Scientist: The binder covers a mostly helical surface with aromatic side chains and several lysines and arginines, on a YhcG N-terminal domain-containing protein from the spotted fever group.

The target sequence is: MKGLSYQNLSYMRQFFAKYNNDKILQQAVEEIPWSHNIIIFSKLKNINQRIWCAQQTIENGWSRNVLSLQIKSNLHERSARRKV

The starting minibinder, 93 residues long, is: HISLREALRIVRRIIRASRRMLDRGDSGEALTLARIALSILEAFNTEPAIKLFVVVVAYEQLGAENSDRNQENVEIAIDGAEDALDETLEALQ

Computed backbone of the complex, before any changes:
Amino acid sequence: MKGLSYQNLSYMRQFFAKYNNDKILQQAVEEIPWSHNIIIFSKLKNINQRIWCAQQTIENGWSRNVLSLQIKSNLHERSARRKV
Amino acid sequence: HISLREALRIVRRIIRASRRMLDRGDSGEALTLARIALSILEAFNTEPAIKLFVVVVAYEQLGAENSDRNQENVEIAIDGAEDALDETLEALQ
Repeated sequence: MKGLSYQNLSYMRQFFAKYNNDKILQQAVEEIPWSHNIIIFSKLKNINQRIWCAQQTIENGWSRNVLSLQIKSNLHERSARRKV
Repeated sequence: HISLREALRIVRRIIRASRRMLDRGDSGEALTLARIALSILEAFNTEPAIKLFVVVVAYEQLGAENSDRNQENVEIAIDGAEDALDETLEALQ
């Protein structure tokens, strides 16, 4: 009854493969920690931005907080008028 | 029949209620509400549905390990979902 045997990363891979259908994004999601994925999908919607942030995290070893700051900086540079 | 706009409004109310349950320390009920919200939007391939999936997973991790990081992750996920719901509803006006 209880004891949800939830494979969070595997479940997320299946969900995002269904909704995004992008192999590059799916591969990058598989290579970074869950906390990074929460940030990328919660703070971004553009698939190229999601791919870039995931790939940069892998290449540069970004911490969760560094990733969050990089997203904030890139969103300001591209669109100062984004609502929210 | 429920339109996408009406589904998004219902889901926004449910997610706001989920946040209230979380704030009261009832993360089990908060997770239940988030799962209901996701089930309503699963048939619609929209950005809010993606973000609701992230909310559900963040709640599940908080339930498995109650840490400051997992609590922050839930708040980030809920904020993202509410923003996507508001944005999508505004675009449908």

Colleague: Binder helix 3 lies against target Y11, F15, W34 and I38, while helix 4 reaches target S35, K45 and R64. All the structures and binding effects here come from computation, not measurement.

Scientist: Binder F53, in helix 3, rests against target Y11 and F15. What does F53W do?

Colleague: It is computed to be favorable and joins the parent sequence, the best design so far. Tryptophan keeps both contacts and adds target M12, Y19 and W34, though binder V54 leaves target F41. The larger ring probably fills this aromatic patch better.

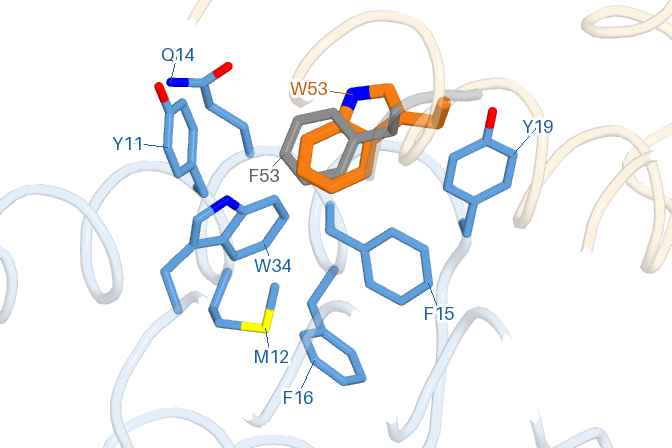
F53W near target Y11, M12, F15, Y19 and W34, with the old side chain gray, the new one orange and target residues blue. Dashes in these pictures mark polar contacts in a single prediction; the description keeps to bonds found in a majority of the models.

Scientist: In helix 4, binder N73 hydrogen-bonds to target S35 and R64 and touches I38. How about N73E?

Colleague: That edit is computed to be strongly unfavorable. No reliable binding pose emerges, so contacts cannot explain the result.

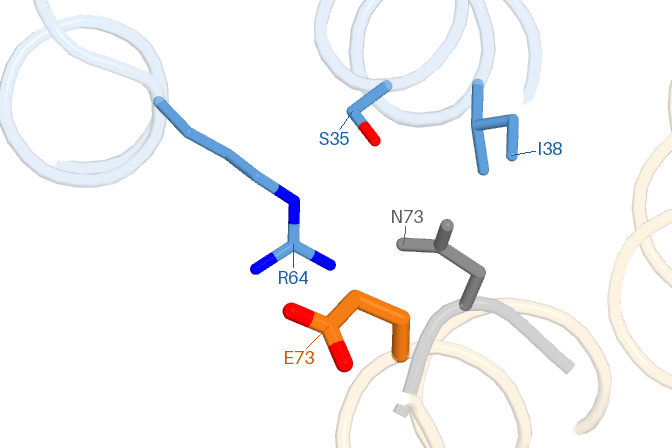
N73E overlaid on the parent's pose, with target S35, I38 and R64.

Scientist: Binder A49 in helix 3 grazes target Y19, and binder I76 in helix 4 brushes target I38, I39, S42, K43 and R64. What about A49D/I76V?

Colleague: The pair is computed to be very unfavorable. D49 just reaches target F15, and V76 sits against target K43. Binder K51 loses its hydrogen bond to the target L44 backbone, and binder V57 leaves target Y11. Those losses may matter, but neither edit can be singled out.

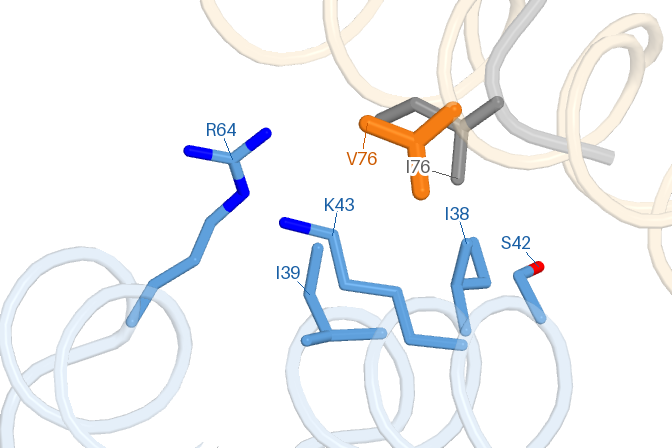
I76V among target I38, I39, S42, K43 and R64.

Scientist: Binder V54 in helix 3 contacts target I38, while binder E87 in helix 4 forms a salt bridge with target K45. How does V54M/E87N fare?

Colleague: It is computed to be markedly unfavorable, with no dependable placement. Methionine might crowd a snug site, or the neutral asparagine might give up a useful charge pair.

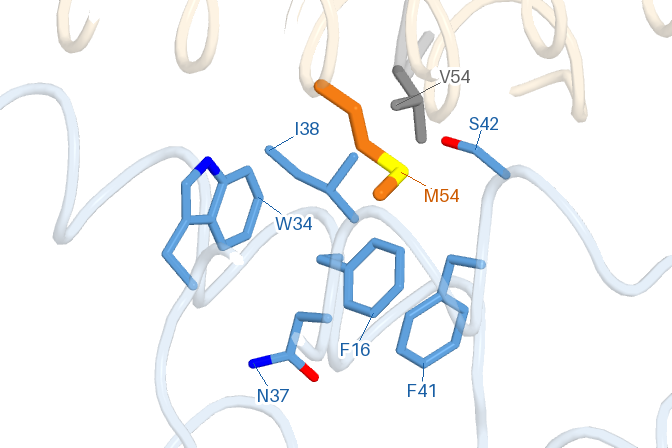
V54M near target W34, I38, F41 and S42.

Scientist: Consider I50L/R69D. Binder I50 in helix 3 touches target F15 and Y19, and binder R69 in helix 4 lies against the similarly charged target R64.

Colleague: This trial is computed to be highly unfavorable, and the pose is uncertain. Replacing a repulsion with a possible attraction sounds helpful, but the shape of isoleucine or the reach of arginine may count for more.

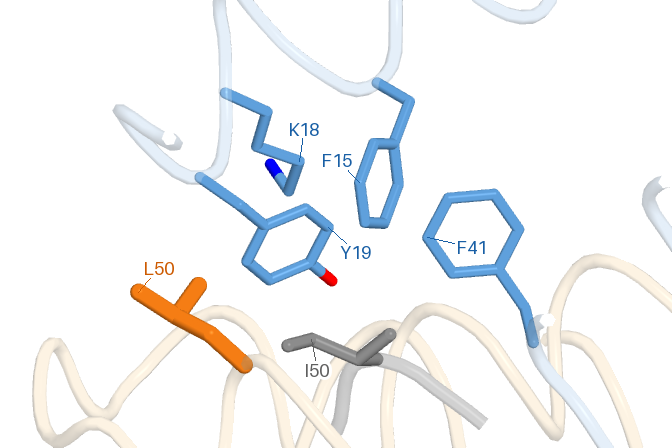
I50L overlaid on the parent's pose, with target F15, K18, Y19 and F41.

Scientist: In helix 3, binder K51 touches target S42 and bonds to the L44 backbone, close to target R50. Binder Q61 touches target Y11 and hydrogen-bonds to W34. What comes of K51D/Q61F?

Colleague: Together they are computed to be strongly unfavorable. D51 forms a salt bridge with target K45, and F61 meets target Q7, Y11 and W34. However, binder E47 loses target K45 and R50, and binder W53 loses target W34. The new contacts apparently fail to replace these and the original hydrogen bonds.

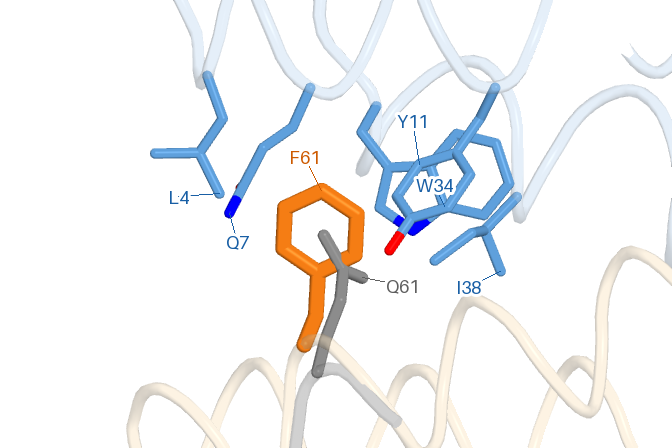
Q61F beside target Q7, Y11 and W34.

Scientist: What about A49Q, where the binder's alanine only skims target Y19?

Colleague: It is computed to be unfavorable. Glutamine makes fuller contact with target Y19, so the contacts do not account for the decline.

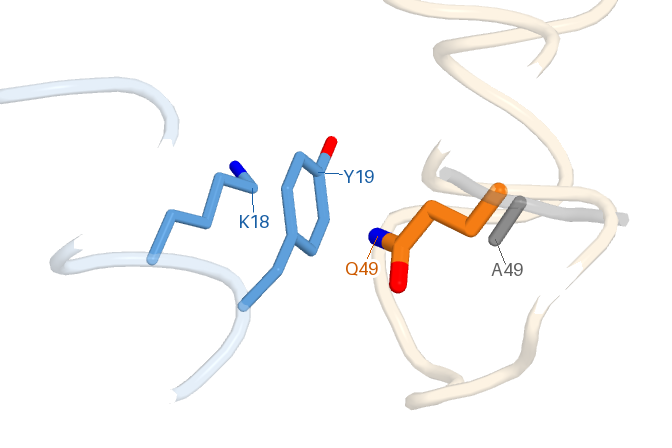
A49Q beside target K18 and Y19.

Scientist: Binder F44, in a loop, has no consistent target contact, and binder E72 in helix 4 pairs with target R64. What does F44Y/E72D give?

Colleague: A variant computed to be very unfavorable, without a trustworthy pose. The shorter aspartate may struggle to reach target R64, although the loop edit could also contribute.

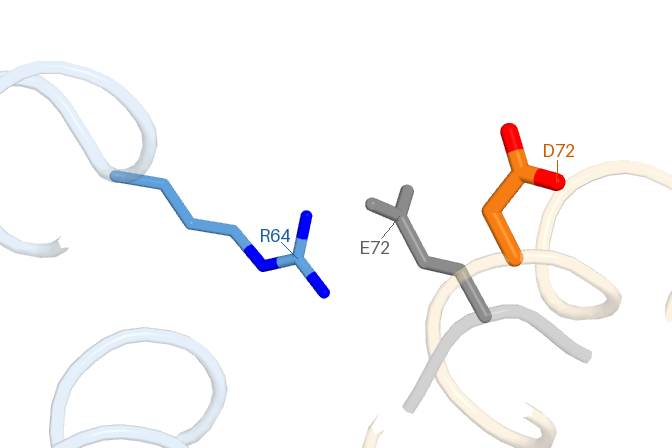
E72D overlaid on the parent's pose, with target R64.

Scientist: Now take A49R/N73E. Binder A49 grazes target Y19, while binder N73 engages target S35, I38 and R64.

Colleague: The combination is computed to be favorable, and both edits enter the parent sequence. R49 lies against target Y19. E73 retains target S35 and I38 and forms a salt bridge with R64. Binder E42 gains packing and a hydrogen bond with target Y19, which binder I50 no longer touches. Since N73E alone fares badly, its effect seems to depend on R49, perhaps through a steadier pose. No trial shows A49R alone.

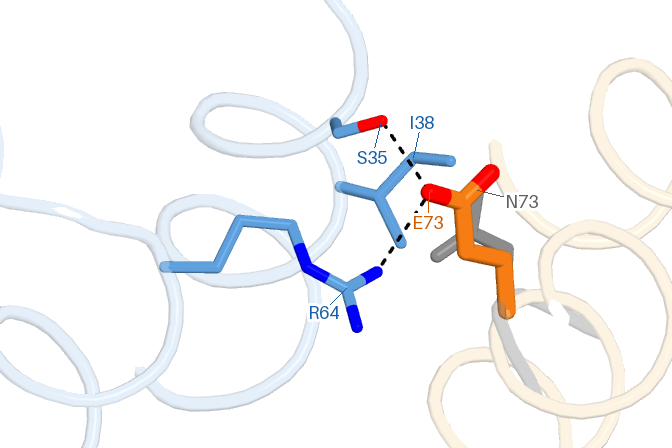
N73E beside target S35, I38 and R64.

Scientist: Binder W53 spans target Y11, M12, F15, Y19 and W34, and binder V57, a turn along, touches target Y11 and W34. What happens with W53F/V57W?

Colleague: Moving the tryptophan this way is computed to be sharply unfavorable. F53 contacts target Y11, Q14, F15 and Y19, while W57 covers target Y11, M12 and W34 and bonds to N8. Binder E60 gains target Y11, but binder E73 loses its bond to target S35. The redistributed bulk may shift the binder.

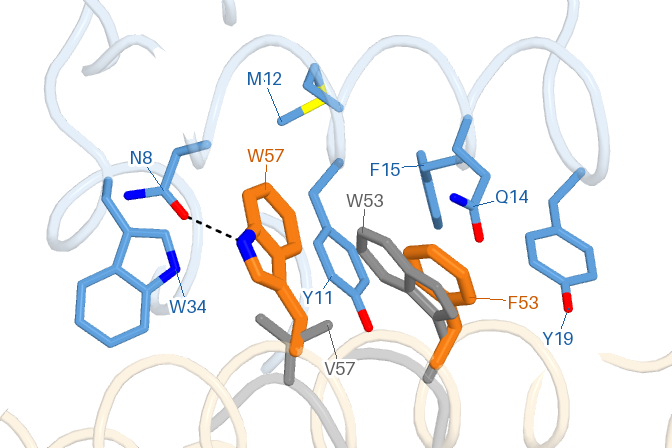
W53F/V57W among target N8, Y11, M12, F15, Y19 and W34.

Scientist: Binder R69 now hydrogen-bonds to target S35 as well as touching R64, and binder E87 still pairs with target K45. And R69G/E87K?

Colleague: That is computed to be strongly unfavorable. Neither new residue holds a target contact. Binder E72 also loses its bridge to target R64, binder E73 its bond to target S35, and binder E42 its packing against target Y19. Glycine may loosen helix 4, and lysine may repel target K45.

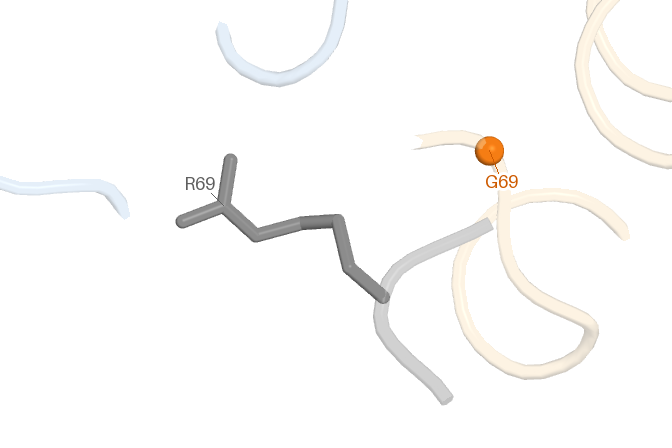
R69G with the old binder overlaid on the new pose, and no target residue near enough to draw.

Scientist: Binder R49 rests on target Y19, and binder V54 on target I38. How does R49V/V54Y compare?

Colleague: By a wide margin, it is computed to be unfavorable, and the binder finds no clear position. Tyrosine may be too large for the site, or losing R49 may remove support that binder E73 needs.

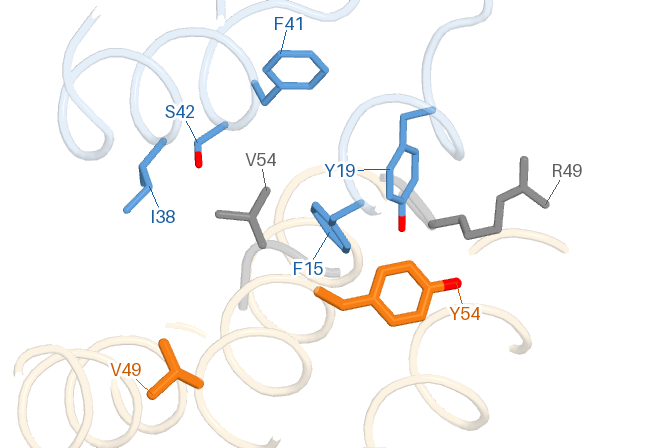
R49V/V54Y near target F15, Y19, I38, F41 and S42.

Scientist: Binder E42, in helix 2, forms a salt bridge with target K18 and both touches and hydrogen-bonds to Y19. What about E42Y?

Colleague: The edit is computed to be highly unfavorable. Tyrosine still touches target Y19, and binder V54 regains target F41, but the salt bridge and hydrogen bond disappear. Those polar interactions probably matter more than packing here.

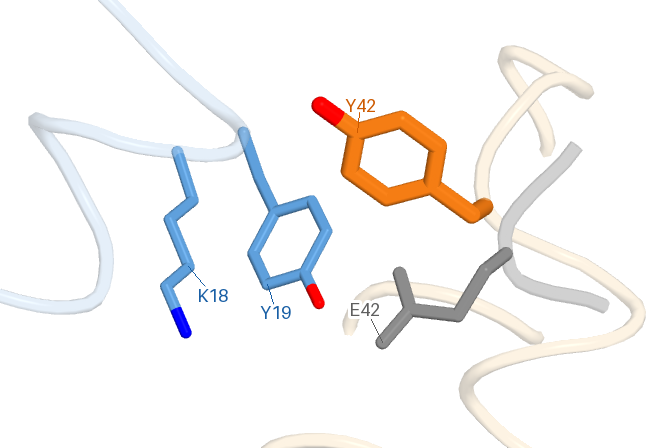
E42Y beside target K18 and Y19.

Scientist: Binder G80, in helix 4, makes glancing contact with target S42. What does G80D do?

Colleague: It is computed to be very unfavorable, leaving the pose unresolved. There may be no room for a charged side chain where the helices approach.

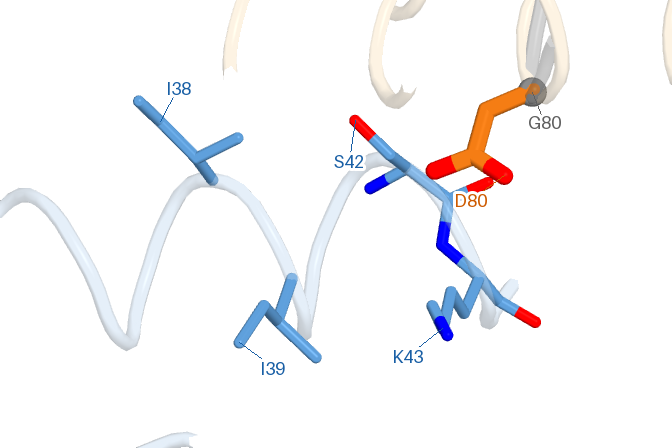
G80D overlaid on the parent's pose, with target I38, I39, S42 and K43.

Scientist: Binder I76 lightly touches target I38, S42 and K43. How about I76F?

Colleague: Phenylalanine there is computed to be markedly unfavorable. It only brushes target S42, and binder E73 loses its bond to target S35. The rigid ring may nudge helix 4 out of place.

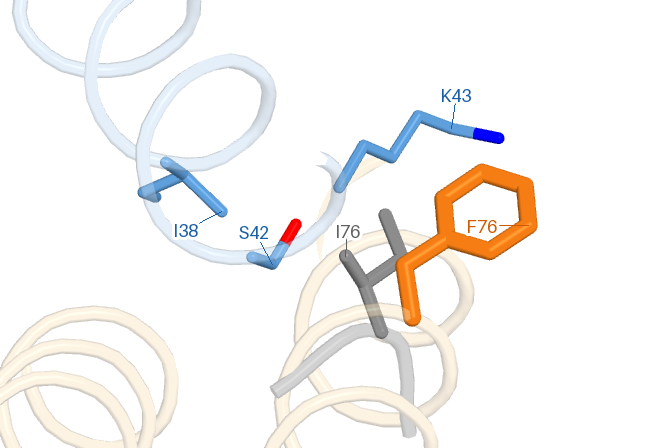
I76F near target I38, S42 and K43.

Scientist: Binder E42 holds target K18 and Y19, while binder Q61 now hydrogen-bonds to target Q7 and W34. What follows from E42W/Q61L?

Colleague: This trial is computed to be strongly unfavorable and yields no credible pose. Both edits remove side-chain hydrogen-bond acceptors, a plausible cause, though their effects cannot be separated.

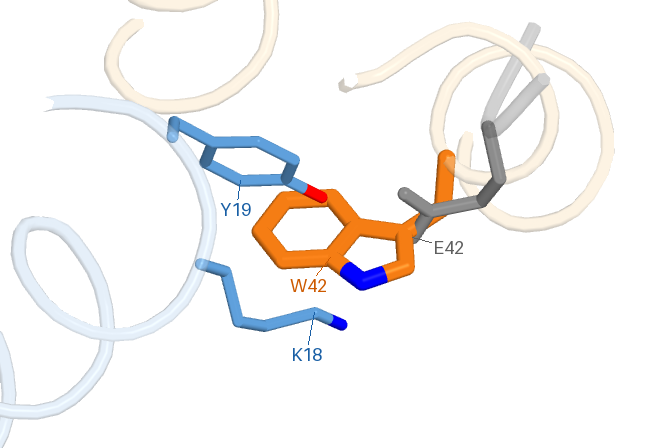
E42W overlaid on the parent's pose, with target K18 and Y19.

Scientist: And Q61W? Besides those hydrogen bonds, the binder's glutamine lies against target Y11 and W34.

Colleague: It is computed to be very unfavorable. W61 contacts target Q7, N8, Y11 and W34 without hydrogen bonding, and binder E65 reaches target K2. Binder W53 loses target M12 and W34, and binder E42 its packing against target Y19. The added bulk probably unseats the neighboring aromatic contacts.

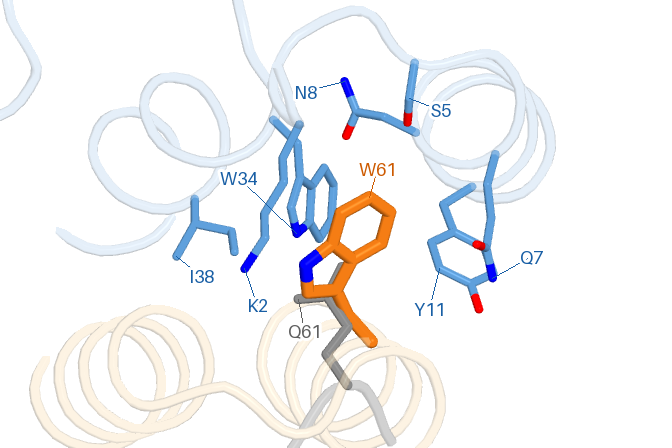
Q61W among target K2, Q7, N8, Y11 and W34.

Scientist: Binder K51 bonds to the backbone of target F41 and L44, yet sits near the positive target R50. What does K51E do?

Colleague: The charge reversal is computed to be strongly unfavorable. E51 forms a salt bridge with target R50, and binder I50 gains target F41. But the backbone bonds vanish, and binder E47 loses target K45 and R50. Glutamate cannot donate hydrogen bonds as lysine does, and it may compete with binder E47.

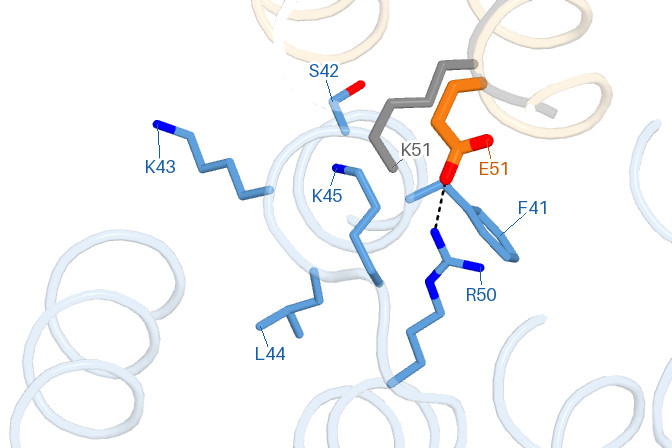
K51E near target F41, L44, K45 and R50.

Scientist: Which design comes out best overall?

Colleague: The one carrying A49R/F53W/N73E. Relative to the start, it is computed to be strongly favorable, and its interface is predicted with confidence.

Its sequence is: HISLREALRIVRRIIRASRRMLDRGDSGEALTLARIALSILEAFNTEPRIKLWVVVVAYEQLGAENSDRNQEEVEIAIDGAEDALDETLEALQ

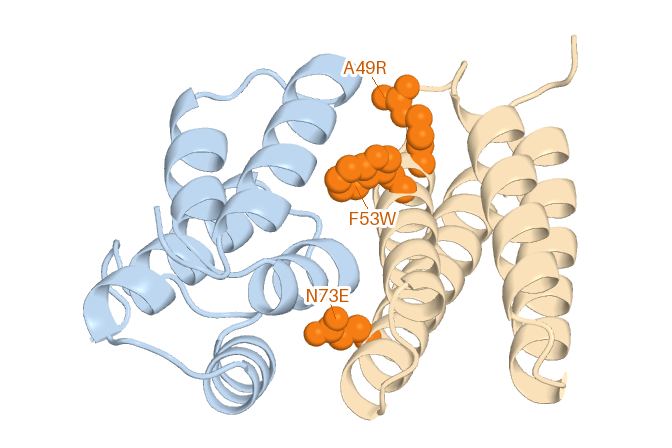
The final complex, with the target pale blue, the binder pale orange and the A49R/F53W/N73E side chains as orange spheres.

Scientist: So what does this target want from a binder?

Colleague: The predictions favor a hydrophobic center bordered by specific polar contacts. Binder W53 fills the patch around target Y11, F15 and W34, supported by the binder's smaller, branched I50, V54 and V57. Around them, binder E42, E47 and E87 pair with target K18, R50 and K45, respectively, and binder E72 and E73 share target R64. Binder E73 is favored only alongside binder R49, which rests on target Y19. Hydrogen bonds run from binder K51 to the target backbone, from binder Q61 to target Q7 and W34, and from binder R69 to target S35.

The predictions argue against aromatic rings at binder positions 42, 61 and 76, and acids at 51 and 80. Extra bulk at 54 or 57 also looks risky, though that evidence comes from paired edits. They generally favor keeping existing hydrogen bonds over trading them for a larger side chain or a new salt bridge.